Redesigning a minibinder against a cyanobacterial PIN family protein

The target is a putative toxin-antitoxin system toxin component of the PIN family, from Cyanobacteriota.

Target sequence: MMSKLRVILDTNVLISGLLSRSSIPQQVFDYVISSAILLMSEPTNAELERVLAKPKFDKYISLERRIKFFASITNRAELVAIDSSIDICRDPNDNKFLDLAISGKSDYIITGDNDLLVLHPFREVSILSPQDYLSLIHA

Starting binder: DLLEEALEEVFEELEELPEDLKGKGVFLFALLKFLRKFRAKNPNIPQEKLAKAFRVASEAFIAKFRENPDIDDIDELVDAGEEKVEEFLNQ

In silico complex, binder last:
């Protein structure tokens, strides 16, 4: 019997999964929600809320569907209190995912962002693309 | 999922409001912001209580809307909802 893995999906992976059915990001999202523990923090929730509120999505996904998506994450994710202050990313906005990974004892960060991917492995955390993660869980 | 059920009920109530209300988008943005802020303030709240608190906030939003159909201040709605939820949680 194995404990569930602890997984972070960056904001763009979450948005890509919402926008594109049967996409690799959507398959990763579905797997994580059903078979792993999705981690969020207040800073990553705040970023998701800001992105979901952007008008550019109005023509692709209704605001009601974006709110339902946020509510499902709010209900299902473990909200981790941040107790670190990591400052190593080239883009400082990405440091919040490293803080979450350390404070939440994450196994994975799933991201398409090269500024995060180049840090793999980060301590005991694996940083993988959605495609590489999906290949791993299908093995 | 009790929160998803509460959300569907709110969307049904919103659809029953007059179709030409200018503030429907403001209502929805307020709802999104409220969900984030409320969960941040209440990280360990049981799902049943979260869903009830959400319904309380939504009724406050609707009351503000009926009072002022042209409301365009997201934070005015969020503040009204948070005030009513604080009263609910302190009972």
């Amino acid at each position: 019997m194995m404990s569930k893995l602890r997984v972070i999906l960056d904001t763009n992976v979450l948005i890509s999964g919402l926008l594109s059915r049967s996409s690799i990001p959507q398959q990763v999202f579905d797997y994580v929600i059903s078979s792993a523990i999705l981690l969020m923090s207040e800073p990553t929730n705040a970023e998701l809320e800001r992105v979901l509120a952007k008008p550019k999505f109005d023509k692709y996904i209704s605001l009601e569907r974006r709110i339902k998506f946020f509510a499902s994450i709010t209900n299902r994710a473990e909200l981790v209190a941040i107790d670190s202050s990591i400052d190593i990313c080239r883009d400082p906005n990405d440091n919040k995912f490293l803080d979450l990974a350390i404070s939440g004892k994450s196994d994975y960060i799933i991201t398409g962002d090269n500024d995060l991917l180049v840090l793999h492995p980060f301590r005991e955390v694996s940083i993988l693309s959605p495609q590489d993660y999906l290949s791993l869980i299908h093995a | 999922d009790l929160l998803e059920e509460a959300l569907e009920e709110v969307f049904e109530e919103l659809e029953e409001l007059p179709e030409d209300l200018k503030g429907k988008g403001v209502f929805l943005f307020a709802l999104l912001k409220f969900l984030r802020k409320f969960r941040a303030k209440n990280p360990n709240i049981p799902q049943e209580k979260l869903a009830k608190a959400f319904r309380v906030a939504s009724e406050a939003f609707i009351a503000k809307f009926r009072e002022n159909p042209d409301i365009d201040d997201i934070d005015e709605l969020v503040d009204a909802g948070e005030e009513k939820v604080e009263e609910f949680l302190n009972q």

Every structure and binding outcome here was predicted by computer, and none was measured.

1. The first candidate made L31->A and L32->K in the binder's helix 2. L31 had no lasting target contact, while L32 lay against the target's E49, A53, I67 and F70. The pair was predicted to bind far more weakly than the starting design, which remained the parent, and gave no reliable bound structure. Burying a charge against I67 and F70 was probably costly, though trimming L31 may also have hurt the fold.

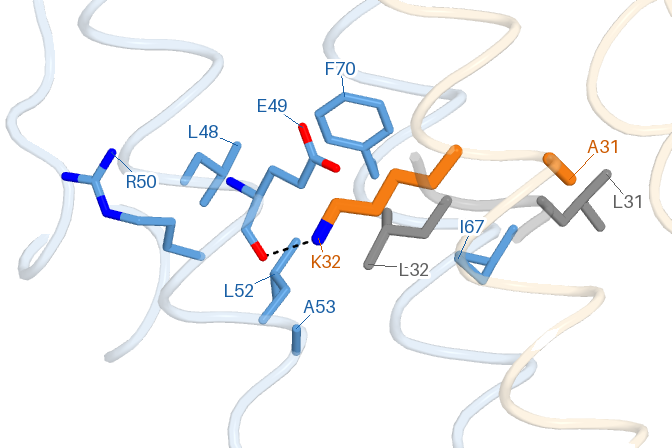
L31->A and L32->K near the target's E49, A53, I67 and F70, with old side chains gray, new ones orange and target residues blue. In every panel, a dashed line is a polar contact in that particular model; some don't hold up in repeat predictions, and the text doesn't count them.

2. F11->Y added a hydroxyl to a helix 1 ring that rested on the target's E64, I67 and K68. This candidate badly underperformed in silico and was dropped. It could not be placed on the target with confidence, so one can only infer that the site lacked room or a hydrogen-bond partner for the hydroxyl.

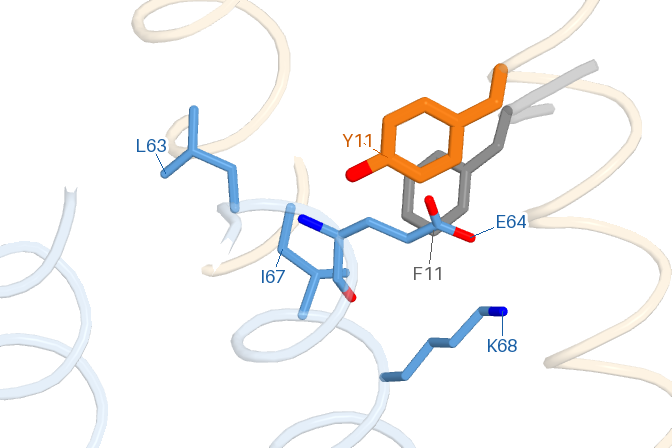
F11->Y beside the target's L63, E64, I67 and K68.

3. L2->E replaced a leucine at the start of helix 1 that did not regularly touch the target. Predicted binding was tighter, and this became the parent. E2 formed no steady contact either, while the binder's L7 lost the target's I67 and its Q47 lost a hydrogen bond to the target's N75. The contacts did not explain the gain, although glutamate generally suits a helix's N-terminal end.

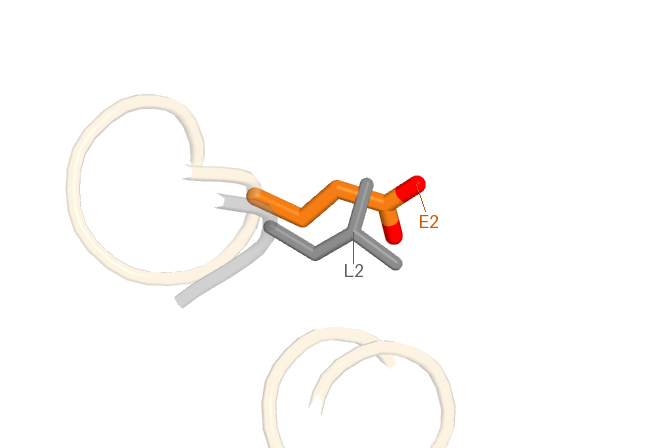
L2->E, with no target residue near enough to show.

4. F29->L changed a helix 2 residue that sat on the target's A53 and L63. The candidate outperformed the parent in silico and replaced it. L29 touched the same residues, so the benefit was probably one of shape, with leucine fitting this nonpolar patch more easily than a rigid ring.

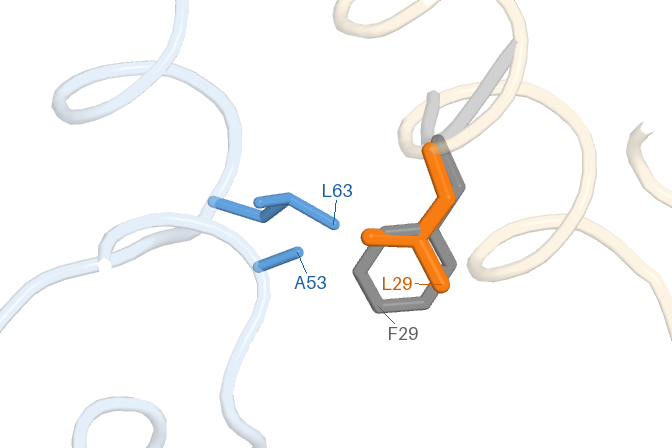
F29->L against the target's A53 and L63.

5. Next came L32->M with L35->R. L32 was nestled among the target's E49, L52, A53, I67 and F70, and L35 covered its F70 and A71. Predicted binding fell sharply, no dependable complex emerged, and both changes were discarded. Arginine on a hydrophobic surface was the likelier culprit, but methionine was not tested alone and could not be cleared.

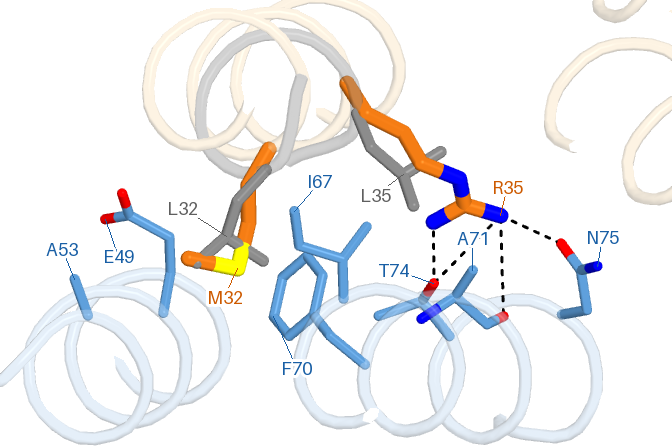
L32->M and L35->R near the target's E49, A53, I67, F70 and A71.

6. E8->D shortened a helix 1 side chain that formed a salt bridge with the target's K68. It performed about like the parent in silico and was not kept. D8 preserved the bridge, and the binder's E4 also packed and paired with K68. The flexible lysine could apparently reach an acid of either length.

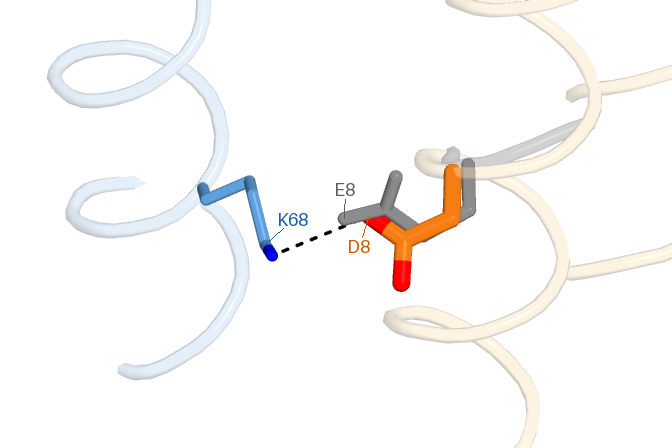
E8->D next to the target's K68.

7. This candidate combined E8->D, D20->G and K33->R. E8 paired with the target's K68, D20 sat in a loop without steady target contact, and K33 only grazed the target's E49. The trio was predicted to bind more tightly, and all three were carried forward. D8 held its bridge, G20 stayed off the target, and R33 packed against E49 and formed a salt bridge with it. Since E8->D alone had been neutral, that new bridge was a plausible cause, though it could not be separated from the loop change.

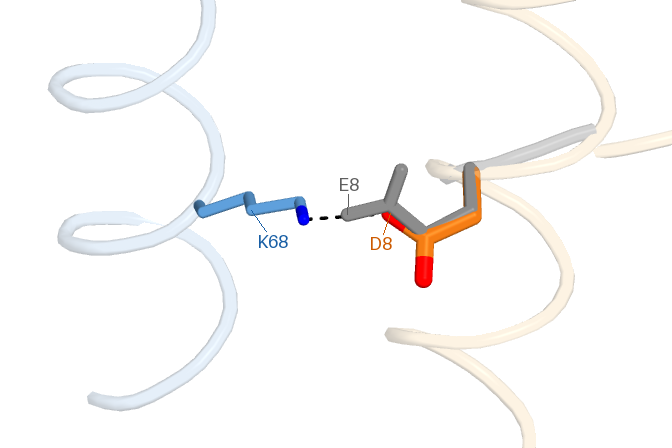
E8->D, one of this candidate's changes, with the target's K68.

8. L21->E put an acid at a binder loop position with no persistent target contact. The prediction hardly moved, and the parent stayed. E21 did not engage the target either, which probably explained the indifference.

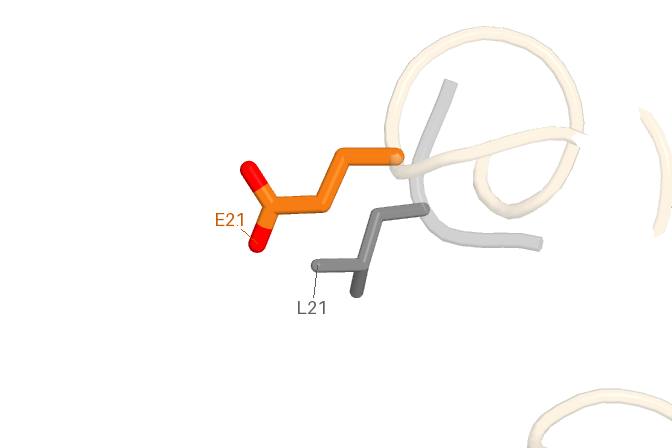
L21->E, with no target residue within drawing range.

9. I62->L in helix 3 was paired with A80->L in helix 4, both positions lacking steady target contact. Together they outperformed the parent in silico and took its place. Neither leucine settled on the target, but the binder's E4 gained packing on the target's K68, and its L35 on the target's A71. Altered packing within the binder may have adjusted the contact helices, though neither change could be credited alone.

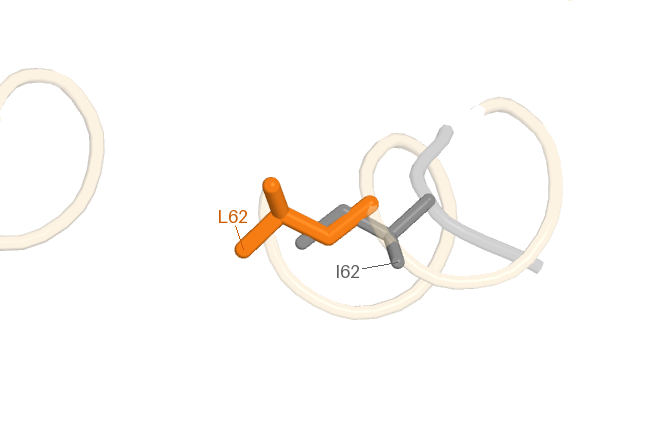
I62->L, with no target residue close enough to appear.

10. L3->I altered a helix 1 residue that leaned on the target's A71. The candidate was predicted to bind more weakly and was rejected. I3 touched the target's N75 instead, and the binder's D1 lost its hydrogen bond to N75, although its L7 picked up the target's I67. Branching close to the backbone probably shifted how this end of the helix sat.

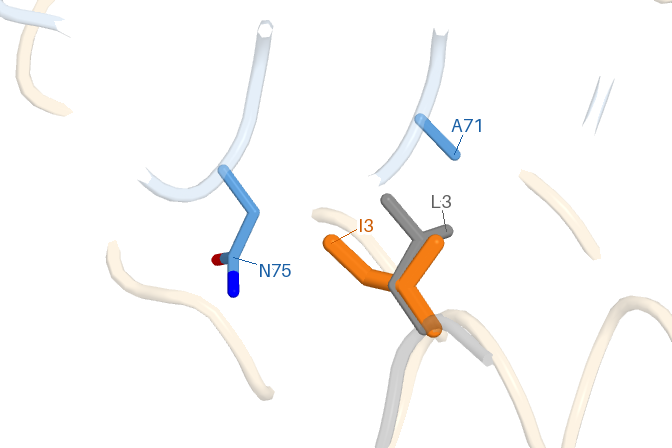
L3->I near the target's A71 and N75.

11. L29->F restored the original ring where leucine had been touching the target's A53 and L63. It underperformed in silico, so leucine stayed. F29 reached the same partners, but the binder's L32 lost contact with A53. This agreed with candidate 4 and suggested that the ring interfered with close packing next door.

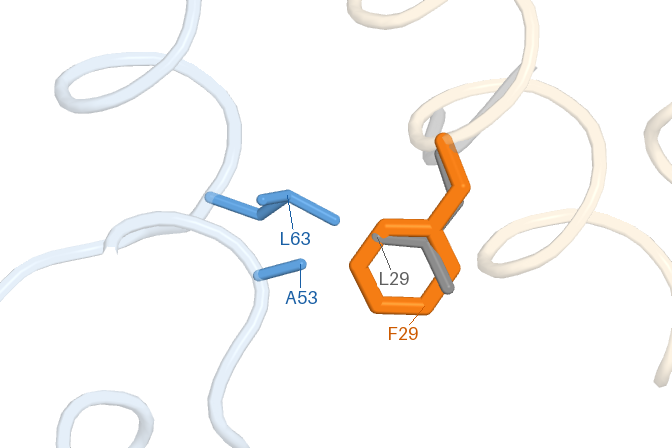
L29->F against the target's A53 and L63.

12. F27->V shrank a helix 2 residue that had no regular contact with the target. Predicted binding was essentially unchanged, and the change was not adopted. V27 also stayed off the target, and the binder's E4 lost its packing on the target's K68, apparently at little cost.

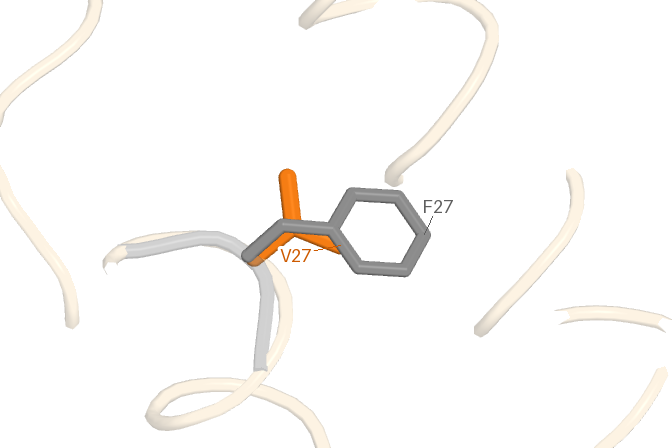
F27->V, with no target residue near enough to draw.

13. L28->K introduced a charge where the binder's leucine lay across the target's L63, E64 and I67. The candidate came out level with the parent in silico and did not replace it. K28 kept those contacts and added a salt bridge to E64. Its long carbon chain probably stood in for leucine, with the bridge perhaps just repaying the cost of partly burying a charge.

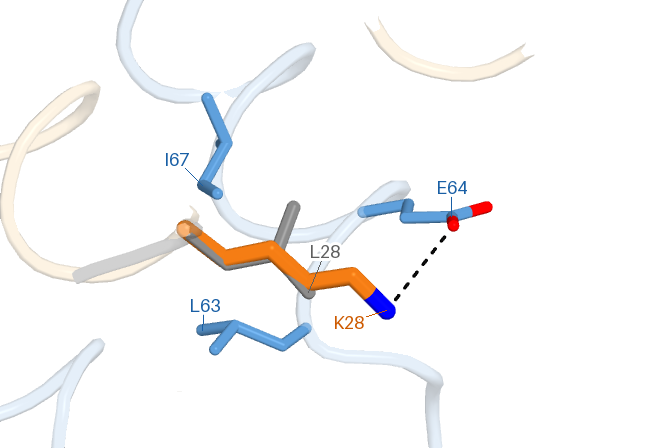
L28->K beside the target's L63, E64 and I67.

14. L21->E and L28->K were then tried together, replacing the noncontacting loop leucine and the one on the target's L63, E64 and I67. Predicted binding again matched the parent, which was retained. E21 remained off the interface, while K28 packed on L63 and bridged to E64 but no longer reached I67. Two individually neutral changes showed no hidden cooperation.

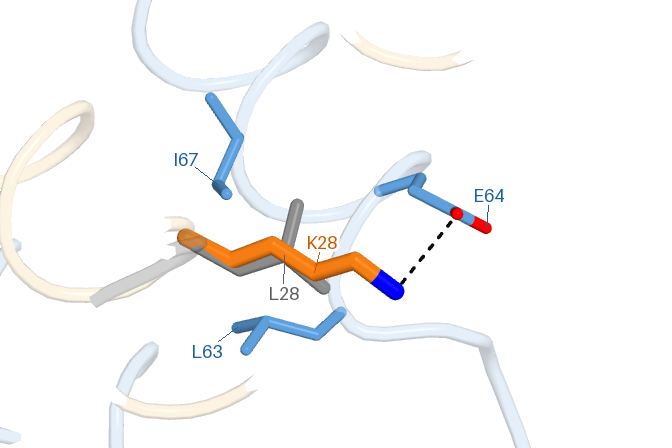
L28->K with the target's L63, E64 and I67.

15. R33->Y and L35->H replaced the arginine paired with the target's E49 and the leucine on its F70 and A71. This candidate underperformed by a wide margin in silico and was abandoned. No trustworthy binding mode was found. Tyrosine could not supply the salt bridge and histidine brought polarity to a nonpolar patch, so either could have been responsible. As in candidate 5, a steep drop accompanied the loss of L35, but never in isolation.

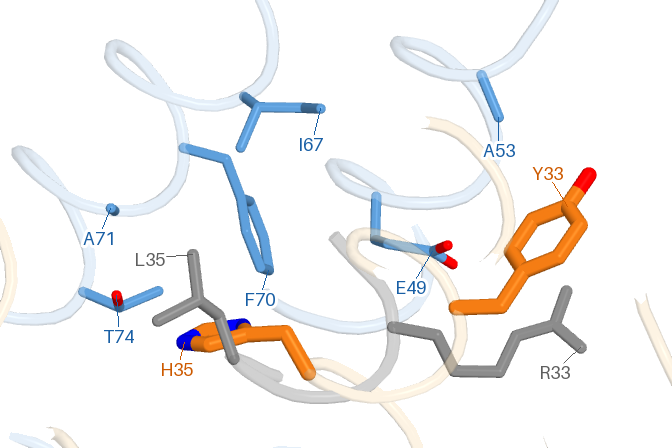
R33->Y and L35->H near the target's E49, F70 and A71.

16. L28->A cut back the binder side chain that spanned the target's L63, E64 and I67. Weaker binding was predicted, and the parent stood. A28 reached only L63. The binder's E4 and F11 lost their contacts with the target's K68, and its D8 came near the like-charged E64 of the target. Given that lysine had been tolerated, position 28 seemed to need enough bulk to cover the patch and help seat helix 1.

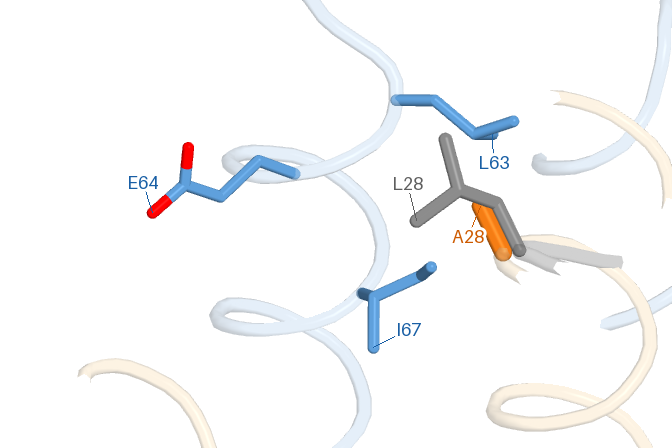
L28->A beside the target's L63, E64 and I67.

17. A40->S added a hydroxyl to a helix 2 residue that touched the target's E42. It made no real difference in silico and was left out. S40 hydrogen-bonded to E42, but such a bond may gain little when both partners could bond to water instead.

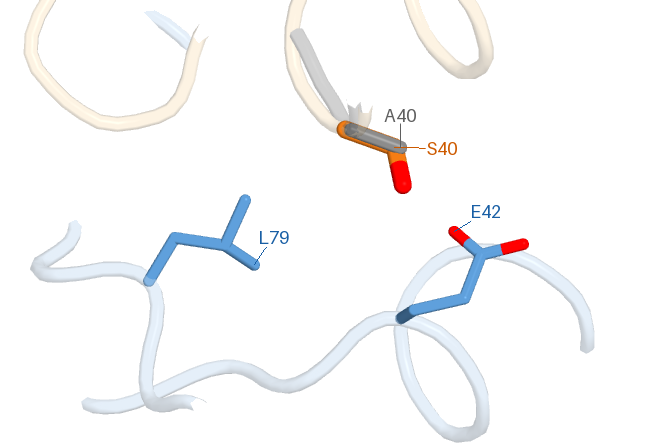
A40->S near the target's E42 and L79.

18. L28->K was combined with L31->I. L28 contacted the target's L63, E64 and I67, whereas L31 had no stable target partner. The pair was predicted to bind about as well as the parent, and neither was kept. K28 packed on L63 and E64 and bridged to the latter, while I31 just brushed I67, probably too lightly to matter.

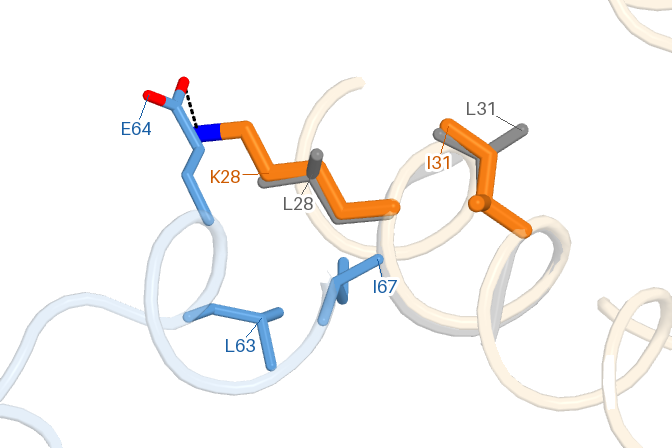
L28->K and L31->I near the target's L63, E64 and I67.

19. L29->R came with R39->T. L29 lay on the target's A53 and L63, and R39 hydrogen-bonded to the backbone of the target's T74 and A77 while packing on its T74 and L79. The candidate tied with the parent in silico and was not adopted. R29 kept leucine's contacts, bonded to the backbone of A53 and formed a salt bridge with the target's D58, but also approached the target's positively charged R66. T39 retained only the packing on T74. Gains at one position may have offset losses at the other, or both changes may have mattered little.

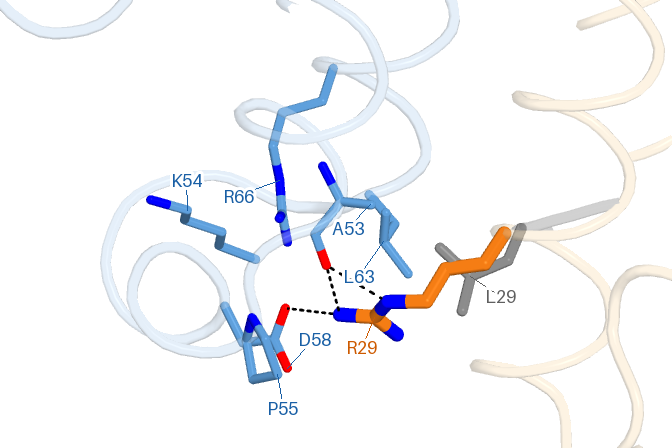
L29->R among the target's A53, D58, L63 and R66.

The best design was candidate 9, which carried L2->E, E8->D, D20->G, F29->L, K33->R, I62->L and A80->L. It had a confidently modelled interface and was predicted to bind far more tightly than the starting design.

Final binder: DELEEALDEVFEELEELPEGLKGKGVFLLALLRFLRKFRAKNPNIPQEKLAKAFRVASEAFLAKFRENPDIDDIDELVDLGEEKVEEFLNQ

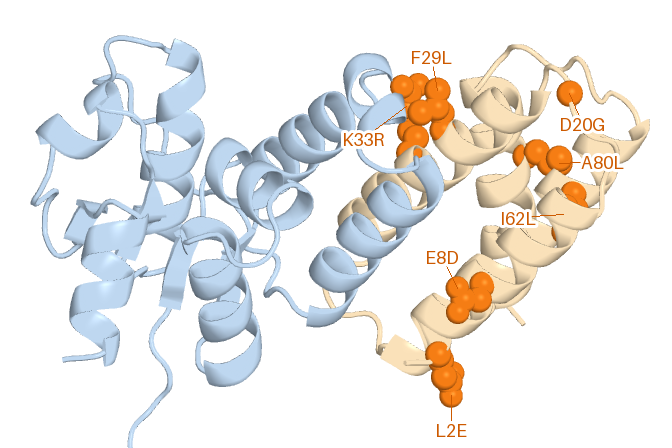
The final complex, with the target pale blue, the binder pale orange and side chains that differ from the start shown as orange spheres.

Against this target, the predictions favored a well-fitted hydrophobic center. The binder's F11, L32 and L35 covered the surface around the target's I67, F70 and A71, and every candidate that altered one of them fared far worse, although only F11 was changed alone. Leucine was preferred to isoleucine at binder position 3 and to phenylalanine at 29. Position 28 needed bulk, with leucine and lysine both serving.

Around that center, the predictions favored complementary charges: acids at binder positions 4 and 8 for the target's K68, R33 for its E49, and R36 for its E42 and E49. R36 was never varied, so its role rested on modelled contacts alone. The binder's R39 bonded to the target backbone, but could be exchanged without net loss when L29->R accompanied it.

The changes to avoid were a hydroxyl on the ring at binder position 11, alanine at 28 and, probably, polar or charged side chains at 32 and 35. Extra polar bonds at 28 or 40 brought no predicted gain, whereas some changes away from the interface did, so the binder's own fold also deserved attention.